Side-chain replacements in a nanobody against a NEW3 domain protein

The target was an alpha-galactosidase NEW3 domain-containing protein from Lentisphaerota, possibly a single domain of it, with this sequence: MKTLIAICMMMTLITASGCWSSTSSQGGIVAADETFSITVPSSSTIKQGEVATVAVTLNRGAAFKQDVQVDIKADGISVTPKYIMVKASEKPEAKVQISVAKDAALGDYIVNVKATPATGKSASTACTVKVVSP

The site lay mostly on strands rich in serine and threonine, with some hydrophobic and charged side chains and a few adjoining loop residues. The binder was a 118-residue nanobody that started as: EVQLVESGGGVVQPGGSLRLSCAASGFTFSSYSMYWYRQAAGIERELIATIFDDGDTDYVDSVKGRFTISRDNSENTMYLQMNSLRAEDTGLYYCARTRSGYNSLLYWGQGTLVTVSS

Co-folded model of the target and the binder:
């Protein structure tokens, strides 16, 4: 029973937008094929008083060589860090901690993630965090 | 009192188009960023488009090039033009804004159903 639940979660994460899904937004200079995308989980559920980690992934097209500034913005729940510079030579994944106070209001919070290159279009997406009771 | 009322949902064939509206009242509409979310059966709501208070827009990749978010501040209305609809676009579509005093905590409309089927 426990093994089947774990297998389902891993299988749906790998194959499709099933039990897990992610959201992406493209930026850069599309006409010149100098593009990137920024990817986060579409949602996360966090209990009051708990902390979760959310992966922010920057996918670079082969021609995209710029450093990218990533800004993470939320109020009512705490995000750390609020700012990441992703250098062209660096690993394309950053981890963001989301901390929910014990008395945080229940409901859905938008965590905005904006990726800005020096030139070309920025990309924005969001993780929607559902805050639930313990 | 804040109200968000979605309309314009319906049944449409693949490749078709629909235009959704979100009528807003009870707040200064032009001062808020507005969002479209969708919810397919059995999954959580997912963000699909944002229109900021300055008029800038952002889309998730799954709808980019097919969907257009817009606003008419004189009518207190946000729109979602949906073109080239696919079966996977089926779901409840919600408009949302942040709550007063909280930039991230969302206030939801009631949703409008979009069904894409042959």
């Amino acid at each position: 029973m426990k093994t089947l639940i774990a297998i389902c979660m891993m299988m749906t994460l790998i194959t499709a937008s099933g039990c897990w899904s992610s959201t992406s937004s493209q930026g850069g200079i599309v006409a010149a094929d100098e593009t990137f995308s920024i990817t986060v989980p579409s949602s996360s559920t966090i209990k009051q008083g708990e902390v979760a980690t959310v992966a922010v992934t920057l996918n670079r097209g082969a021609a995209f060589k710029q450093d990218v500034q990533v800004d993470i913005k939320a109020d009512g729940i705490s995000v750390t860090p609020k700012y990441i510079m992703v250098k062209a030579s660096e690993k394309p994944e950053a981890k963001v901690q989301i901390s929910v106070a014990k008395d945080a209001a229940l409901g859905d919070y938008i965590v905005n993630v904006k990726a800005t290159p020096a030139t070309g279009k920025s990309a924005s997406t969001a993780c929607t965090v559902k805050v639930v009771s313990p | 009192e804040v109200q968000l009322v979605e309309s314009g949902g319906g049944v449409v064939q693949p490749g078709g188009s629909l235009r959704l509206s979100c009528a807003a009242s009870g707040f200064t509409f032009s001062s808020y960023s507005m969002y479209w979310y969708r919810q397919a059966a059995g999954i959580e709501r997912e963000l699909i488009a944002t229109i900021f208070d300055d008029g800038d827009t952002d889309y998730v990749d799954s709808v980019k090039g097919r969907f257009t978010i817009s606003r008419d501040n004189s009518e207190n209305t946000m729109y979602l033009q949906m073109n080239s609809l696919r079966a996977e676009d089926t779901g409840l579509y919600y408009c949302a804004r942040t709550r007063s005093g909280y930039n991230s905590l969302l206030y939801w409309g009631q949703g409008t159903l979009v069904t894409v089927s042959s």

Residues were numbered sequentially along each chain, not by an antibody scheme. Every structure and change in binding described here was computed, and none was measured. Each mutant was compared with its parent, the best design up to that point.

L105R was predicted to make the binder far looser than the parent. In CDR3, Leu105 had rested against target Gly107 and Tyr109. Arginine kept Tyr109, traded Gly107 for target Ala105 and hydrogen-bonded to the backbone of target Leu106, while binder Ser104 lost contact with Tyr109. The new bond apparently did not repay the disturbed packing.

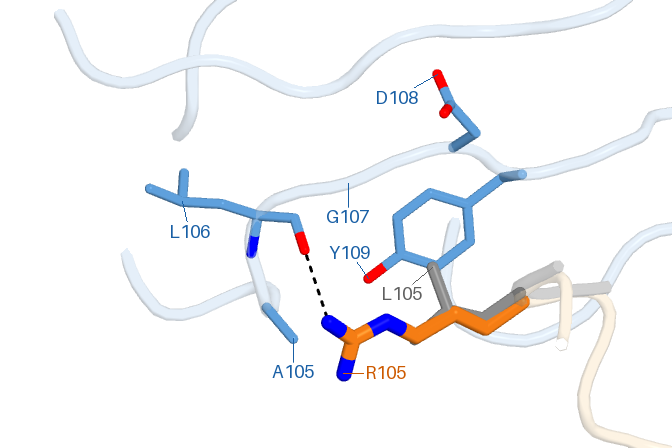
L105R, with the old side chain in gray, the new one in orange and target Ala105 through Tyr109 in blue. Here and below, any dashes link polar atoms that lie close in one sampled model; a bond that most other predictions lack is treated as absent in the text.

When D58Q was modeled, the stability of the complex was essentially unaffected, and the parent was kept. Asp58 in CDR2 had both touched and hydrogen-bonded to target Ser124. Glutamine kept the contact without the bond, and the backbone of binder Tyr59 lost its bond to target Ser25. Neither bond seemed essential in this pose.

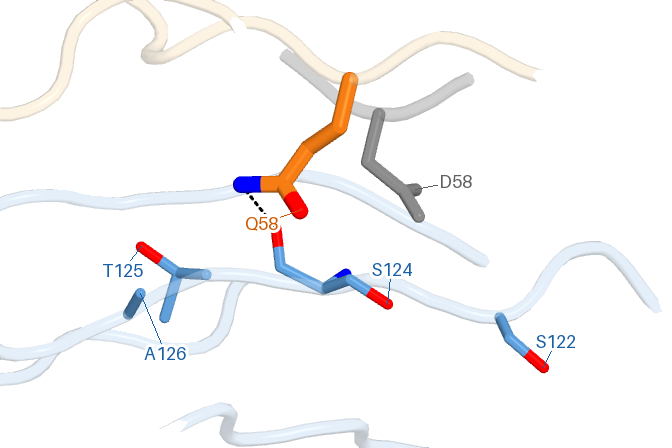
D58Q beside target Ser122, Ser124, Thr125 and Ala126.

With L106F in place, the binder was predicted to fall far short of the parent. Leu106 in CDR3 had paired its backbone with target Asp108 and fitted against that residue and target Ile110. The mutant could not be placed reliably, so its contacts were unknown. A rigid aromatic ring may have been too bulky where the two backbones met.

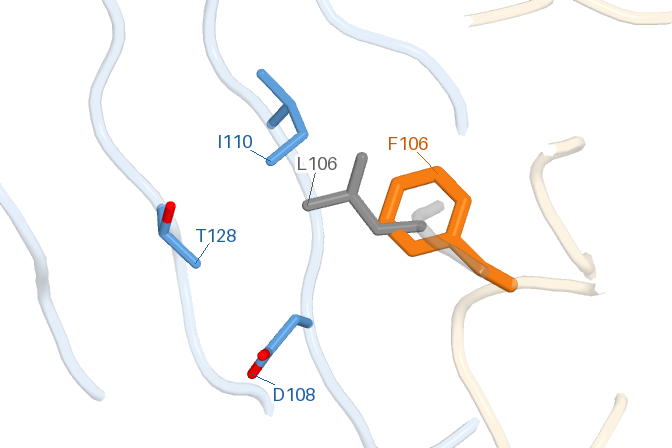
L106F with target Asp108, Ile110 and Thr128.

The binder with Y35E and S104R underperformed the parent by a wide computed margin. Tyr35 in CDR1 had leaned on target Ile110, and Ser104 in CDR3 had nestled among target Ala74, Asp75, Tyr109 and Ile110, bonding to the backbones of Asp75 and Ile110. No dependable pose emerged. Both replacements put charge where a hydrophobic isoleucine had been covered, a plausible cost, but their effects could not be separated.

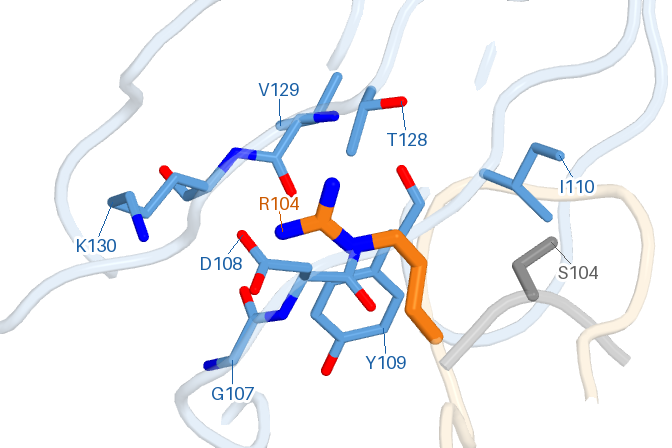
S104R, with the mutant laid onto the parent's pose, near target Gly107 through Ile110 and Thr128 through Lys130.

L105K likely made the binder much looser than the parent, which was still the starting design. It removed the leucine that lay against target Gly107 and Tyr109, and the modeling settled on no trustworthy pose. Together with the arginine result, this suggested that the starting interface coped poorly with a long, positive side chain here.

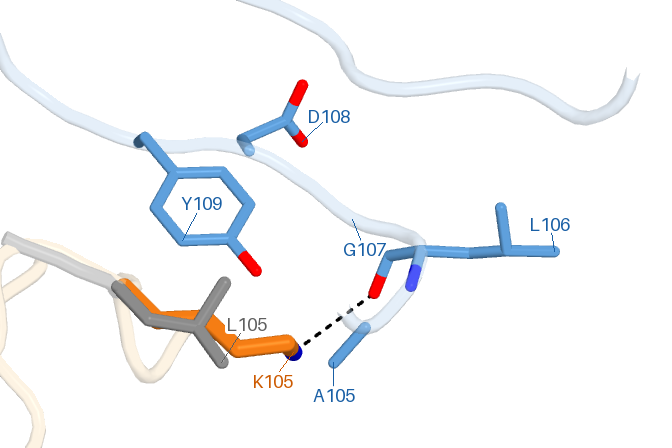
L105K alongside target Ala105 through Tyr109.

When D56I was modeled, the complex was stabilized, and this mutant became the parent. Asp56 in CDR2 had made no lasting contact, whereas isoleucine settled against target Ser122 and Ser124. The pose shifted as well. Binder Tyr35 gained a hydrogen bond to target Asn112, and target Lys130 gained packing from framework Glu44 and a bond to the backbone of framework Arg45. Binder Asp58 left target Ser124, and binder Tyr59 lost its bond to target Ser25. Exchanging an idle charge for a nonpolar group that could cover small residues probably helped, as may the new seating.

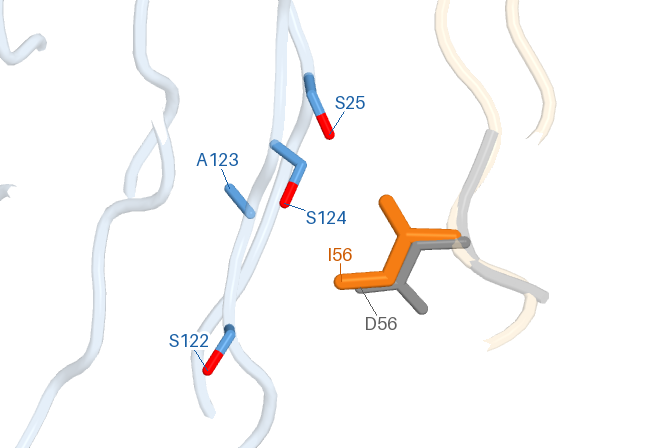
D56I, with the old binder laid onto the new pose, near target Ser25, Ser122, Ala123 and Ser124.

With S33N and G101L in place, the binder was predicted to outperform the parent, and both were carried forward. Ser33 in CDR1 had lacked a steady partner, and asparagine only grazed target Asn112. Gly101 in CDR3 had bonded through its backbone to target Lys73, while leucine merely brushed Lys73 and target Asp75. In CDR2, the backbone of Thr57 gained a bond to target Ser25 and that of Tyr59 paired with target Ser24. The faint local contacts explained little, so the benefit may have been indirect, and neither replacement could be credited alone.

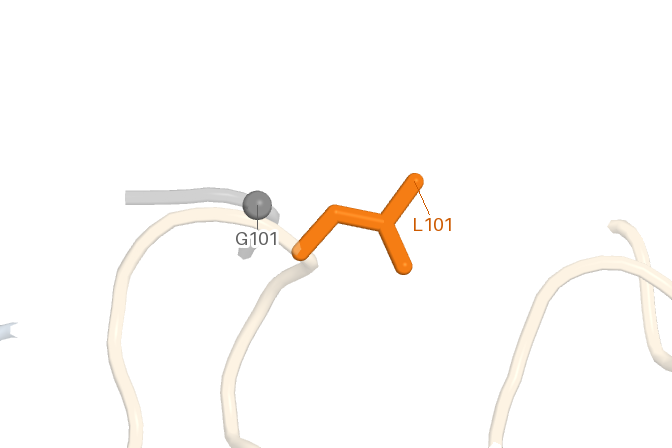
G101L, with no target residue near enough to be drawn.

The binder with D54P and Y102V was predicted to bind far more weakly than the parent. Asp54 in CDR2 had formed a salt bridge with target Lys114, and proline found no partner. At CDR3 position 102, tyrosine and valine alike only skimmed target Asp75. The backbone bonds of binder Arg45, Tyr59 and Asp61 to target Lys130, Ser24 and Ser22 also disappeared. The lost charge pair and proline's constraint on the loop seemed the likelier causes, though neither replacement was tested alone.

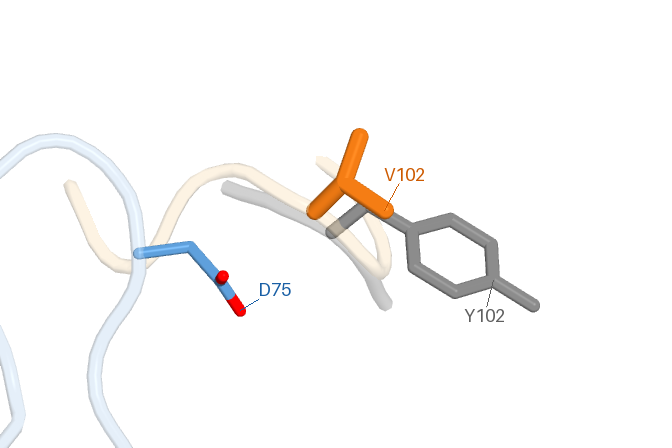
Y102V next to target Asp75.

L105K, made again on the current parent, likely left binding neither tighter nor looser and was not kept. Lysine gave up leucine's contact with target Gly107, lay against target Ala105 and Tyr109, and bonded to the backbone of target Leu106. Arginine had made the same contacts in the starting design and fared badly, so these did not explain the difference. Support gained elsewhere in the interface may have made this position more forgiving.

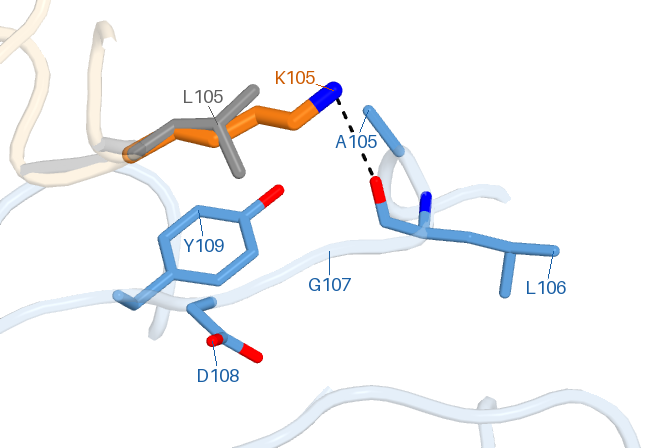
L105K with target Ala105, Leu106, Gly107, Asp108 and Tyr109.

When D58S was modeled, the complex became more stable, and serine was carried forward. In this parent, binder Asp58 had been touching and hydrogen-bonding to target Thr125 and bonding to the backbones of target Ser24 and Ala126. Serine retained both interactions with Thr125, dropped the backbone bonds and fitted against target Ser25. A small, neutral hydroxyl probably suited this uncharged spot better than a carboxylate, which is costly to strip of water even when it finds bonding partners.

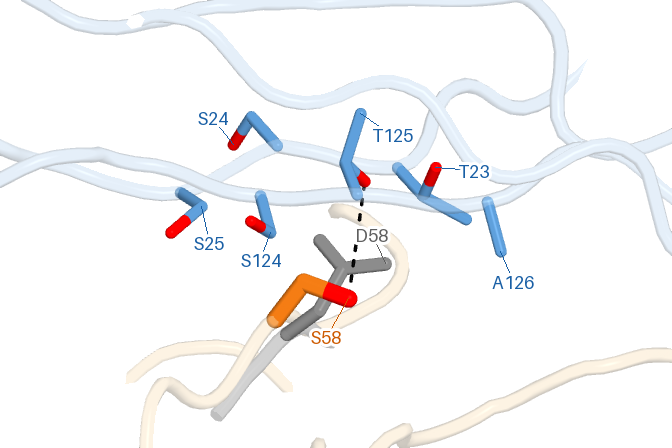
D58S among target Thr23 through Ser25 and Ser124 through Ala126.

With Y59E in place, the binder roughly matched the parent in predicted binding, and tyrosine stayed. Either residue at this CDR2 position paired backbone to backbone with target Ser24, which may be why the side chain mattered little. Framework Lys64 gained packing and a hydrogen bond with the same serine, to no evident benefit.

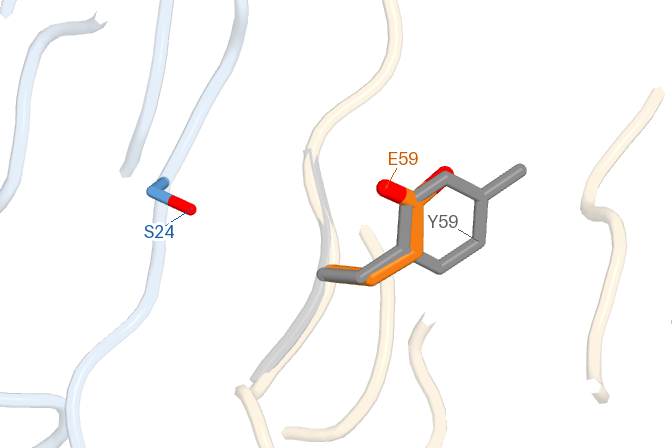
Y59E beside target Ser24.

The binder with N103D was computed to be about level with the parent, which was retained. Asparagine and aspartate at this CDR3 position both made only glancing contact with target Asp75 and Tyr109. The side chain seemed too peripheral for a new negative charge to count, even near an acidic target residue.

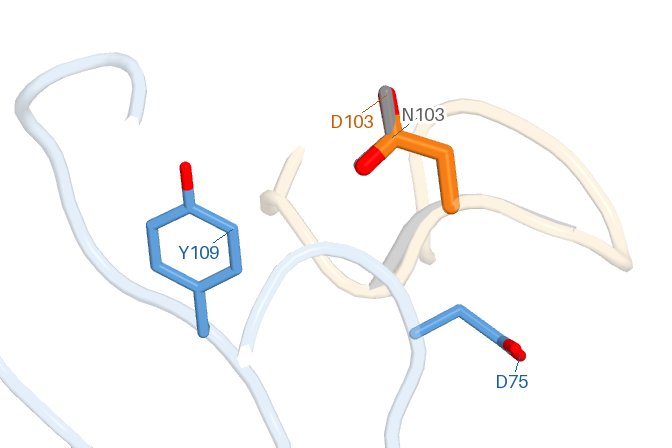
N103D near target Asp75 and Tyr109.

S58M and Y102F together likely made the binder looser than the parent. Methionine reached target Thr23 and Thr125 but lost serine's hydrogen bond to Thr125 and its contact with target Ser25. Around it, binder Ile56 came off target Ala123, and binder Thr57 and Tyr59 lost their backbone bonds to target Ser25 and Ser24. Phe102 brushed target Asp75 just as tyrosine had. The contacts pointed toward position 58, although this pair alone could not establish that.

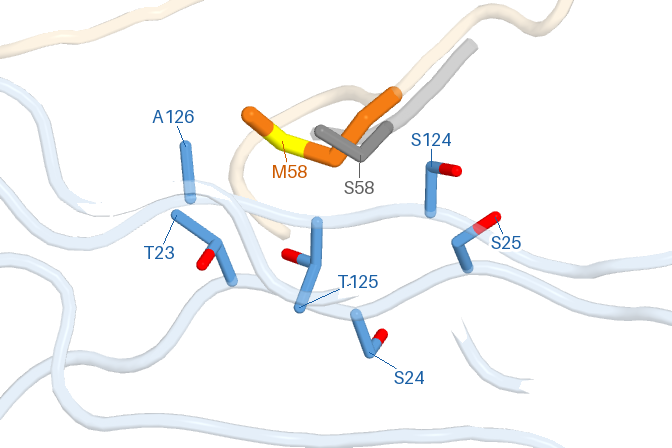
S58M with target Thr23 through Ser25 and Ser124 through Ala126.

When N103I and S104V were modeled, the complex was destabilized. Binder Ile103 scarcely reached target Asp75. Binder Val104 preserved the backbone pairing with target Asp75 and Ile110 and added packing against target Ala74, Tyr109 and Ile110, but it lacked the hydroxyl through which serine had bonded to the target backbone. Extra packing seemed a poor substitute for those bonds, though Ile103 may have shared the blame.

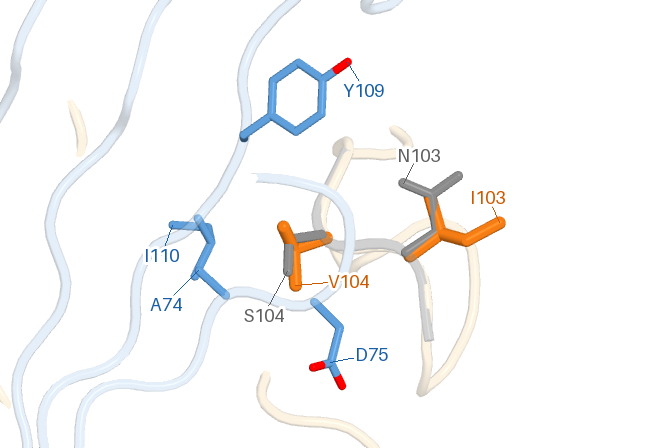
S104V and N103I beside target Ala74, Asp75, Tyr109 and Ile110.

With S58Q and S104Y in place, the binder was expected to underperform the parent. Glutamine lay against target Thr23 and Thr125 without serine's hydrogen bond. Tyrosine spread over target Lys73, Ala74, Asp75 and Ile110 and kept the backbone pairing, but lost serine's side-chain bonds to Asp75 and Ile110. Each position had traded a short, bonded hydroxyl for bulk, and either could have caused the decline.

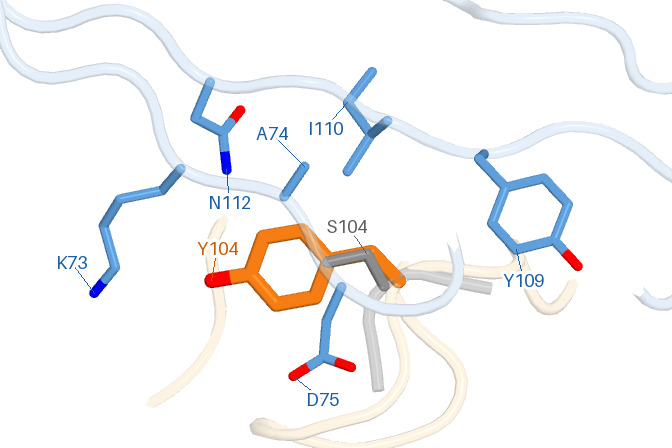
S104Y among target Lys73, Ala74, Asp75, Tyr109, Ile110 and Asn112.

The binder with S58M alone fell below the parent in predicted binding. Methionine again met target Thr23 and Thr125 with no hydrogen bond, and binder Ile56, Thr57 and Tyr59 lost the same contacts as before. This replacement was therefore enough to do harm without Y102F, perhaps because the longer side chain propped CDR2 away from the target strands.

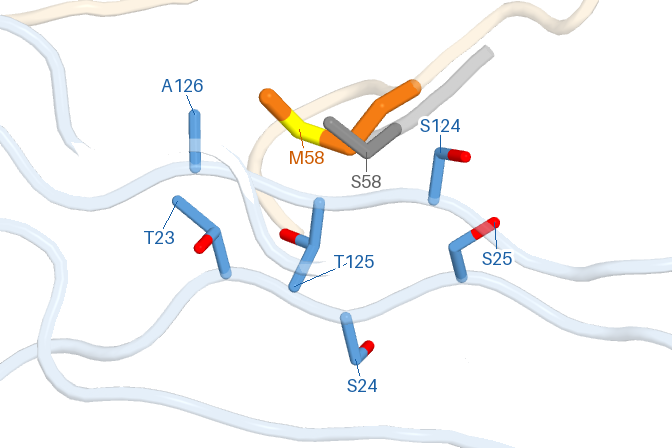
S58M near target Thr23, Ser24, Ser25 and Thr125.

S58K was predicted to give a far looser binder than the parent. Lysine abandoned serine's contacts with target Ser25 and Thr125 and touched only target Ser124. The pose moved, separating binder Phe52 from target Asn112 and Thr125 and undoing the packing of binder Glu44 against target Lys130. Length combined with charge appeared to be more than this close-fitting spot could accommodate.

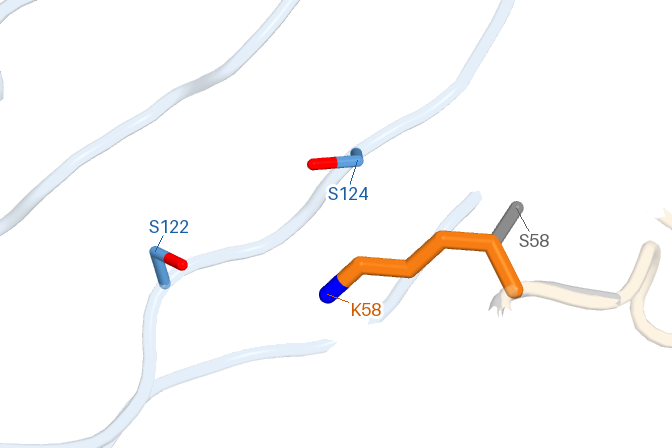
S58K, with the old binder laid onto the new pose, beside target Ser122 and Ser124.

When N33D was modeled, the complex was about as stable as before, and the replacement was not adopted. Aspartate turned the faint contact between binder Asn33 and target Asn112 into a hydrogen bond. The cost of partly shielding a charge from water may have canceled that gain.

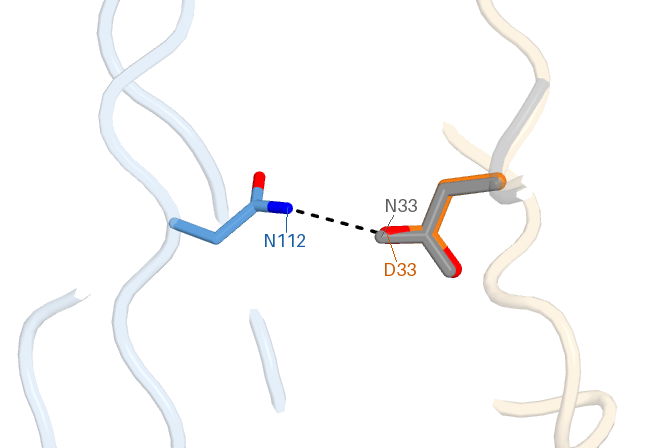
N33D next to target Asn112.

The best design carried S33N, D56I, D58S and G101L. It was predicted to bind far better than the start, and its interface was modeled with confidence. Its sequence was: EVQLVESGGGVVQPGGSLRLSCAASGFTFSSYNMYWYRQAAGIERELIATIFDDGITSYVDSVKGRFTISRDNSENTMYLQMNSLRAEDTGLYYCARTRSLYNSLLYWGQGTLVTVSS

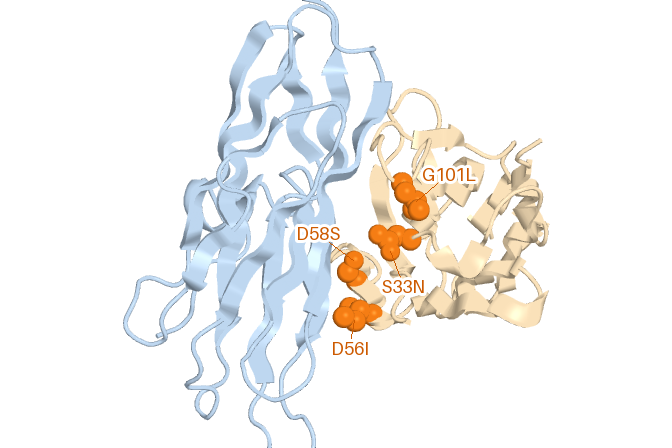
The whole final complex, with the target in pale blue, the binder in pale orange and the side chains that differ from the start as orange spheres.

Overall, the predictions favored a binder whose backbone lay close against the target in two places. In CDR3, that meant small, hydrogen-bonding Ser104 at target Asp75 and Ile110, Leu105 against target Gly107 and Tyr109, and leucine rather than phenylalanine at 106 against target Asp108 and Ile110. In CDR2, it meant nonpolar Ile56 over target Ser122 through Ser124, a short neutral hydroxyl at 58 for target Thr125, and probably an acid at 54 for target Lys114, with the backbones of binder Thr57, Tyr59 and framework Asp61 bonded along target Ser22 through Ser25. The binder's aromatic Tyr35, Tyr37 and Phe52 and the salt bridge from its Glu44 to target Lys130 supported this arrangement, though none was tested alone.

The predictions disfavored methionine or lysine in place of binder Ser58, every mutant that enlarged Ser104, and the pair that included proline at 54. Positive charge at binder position 105 was at best tolerated, and acids at 33, 59 and 103 changed little. Added contacts often brought no predicted gain, and the better choice was usually a side chain that fitted without disturbing the bonds around it.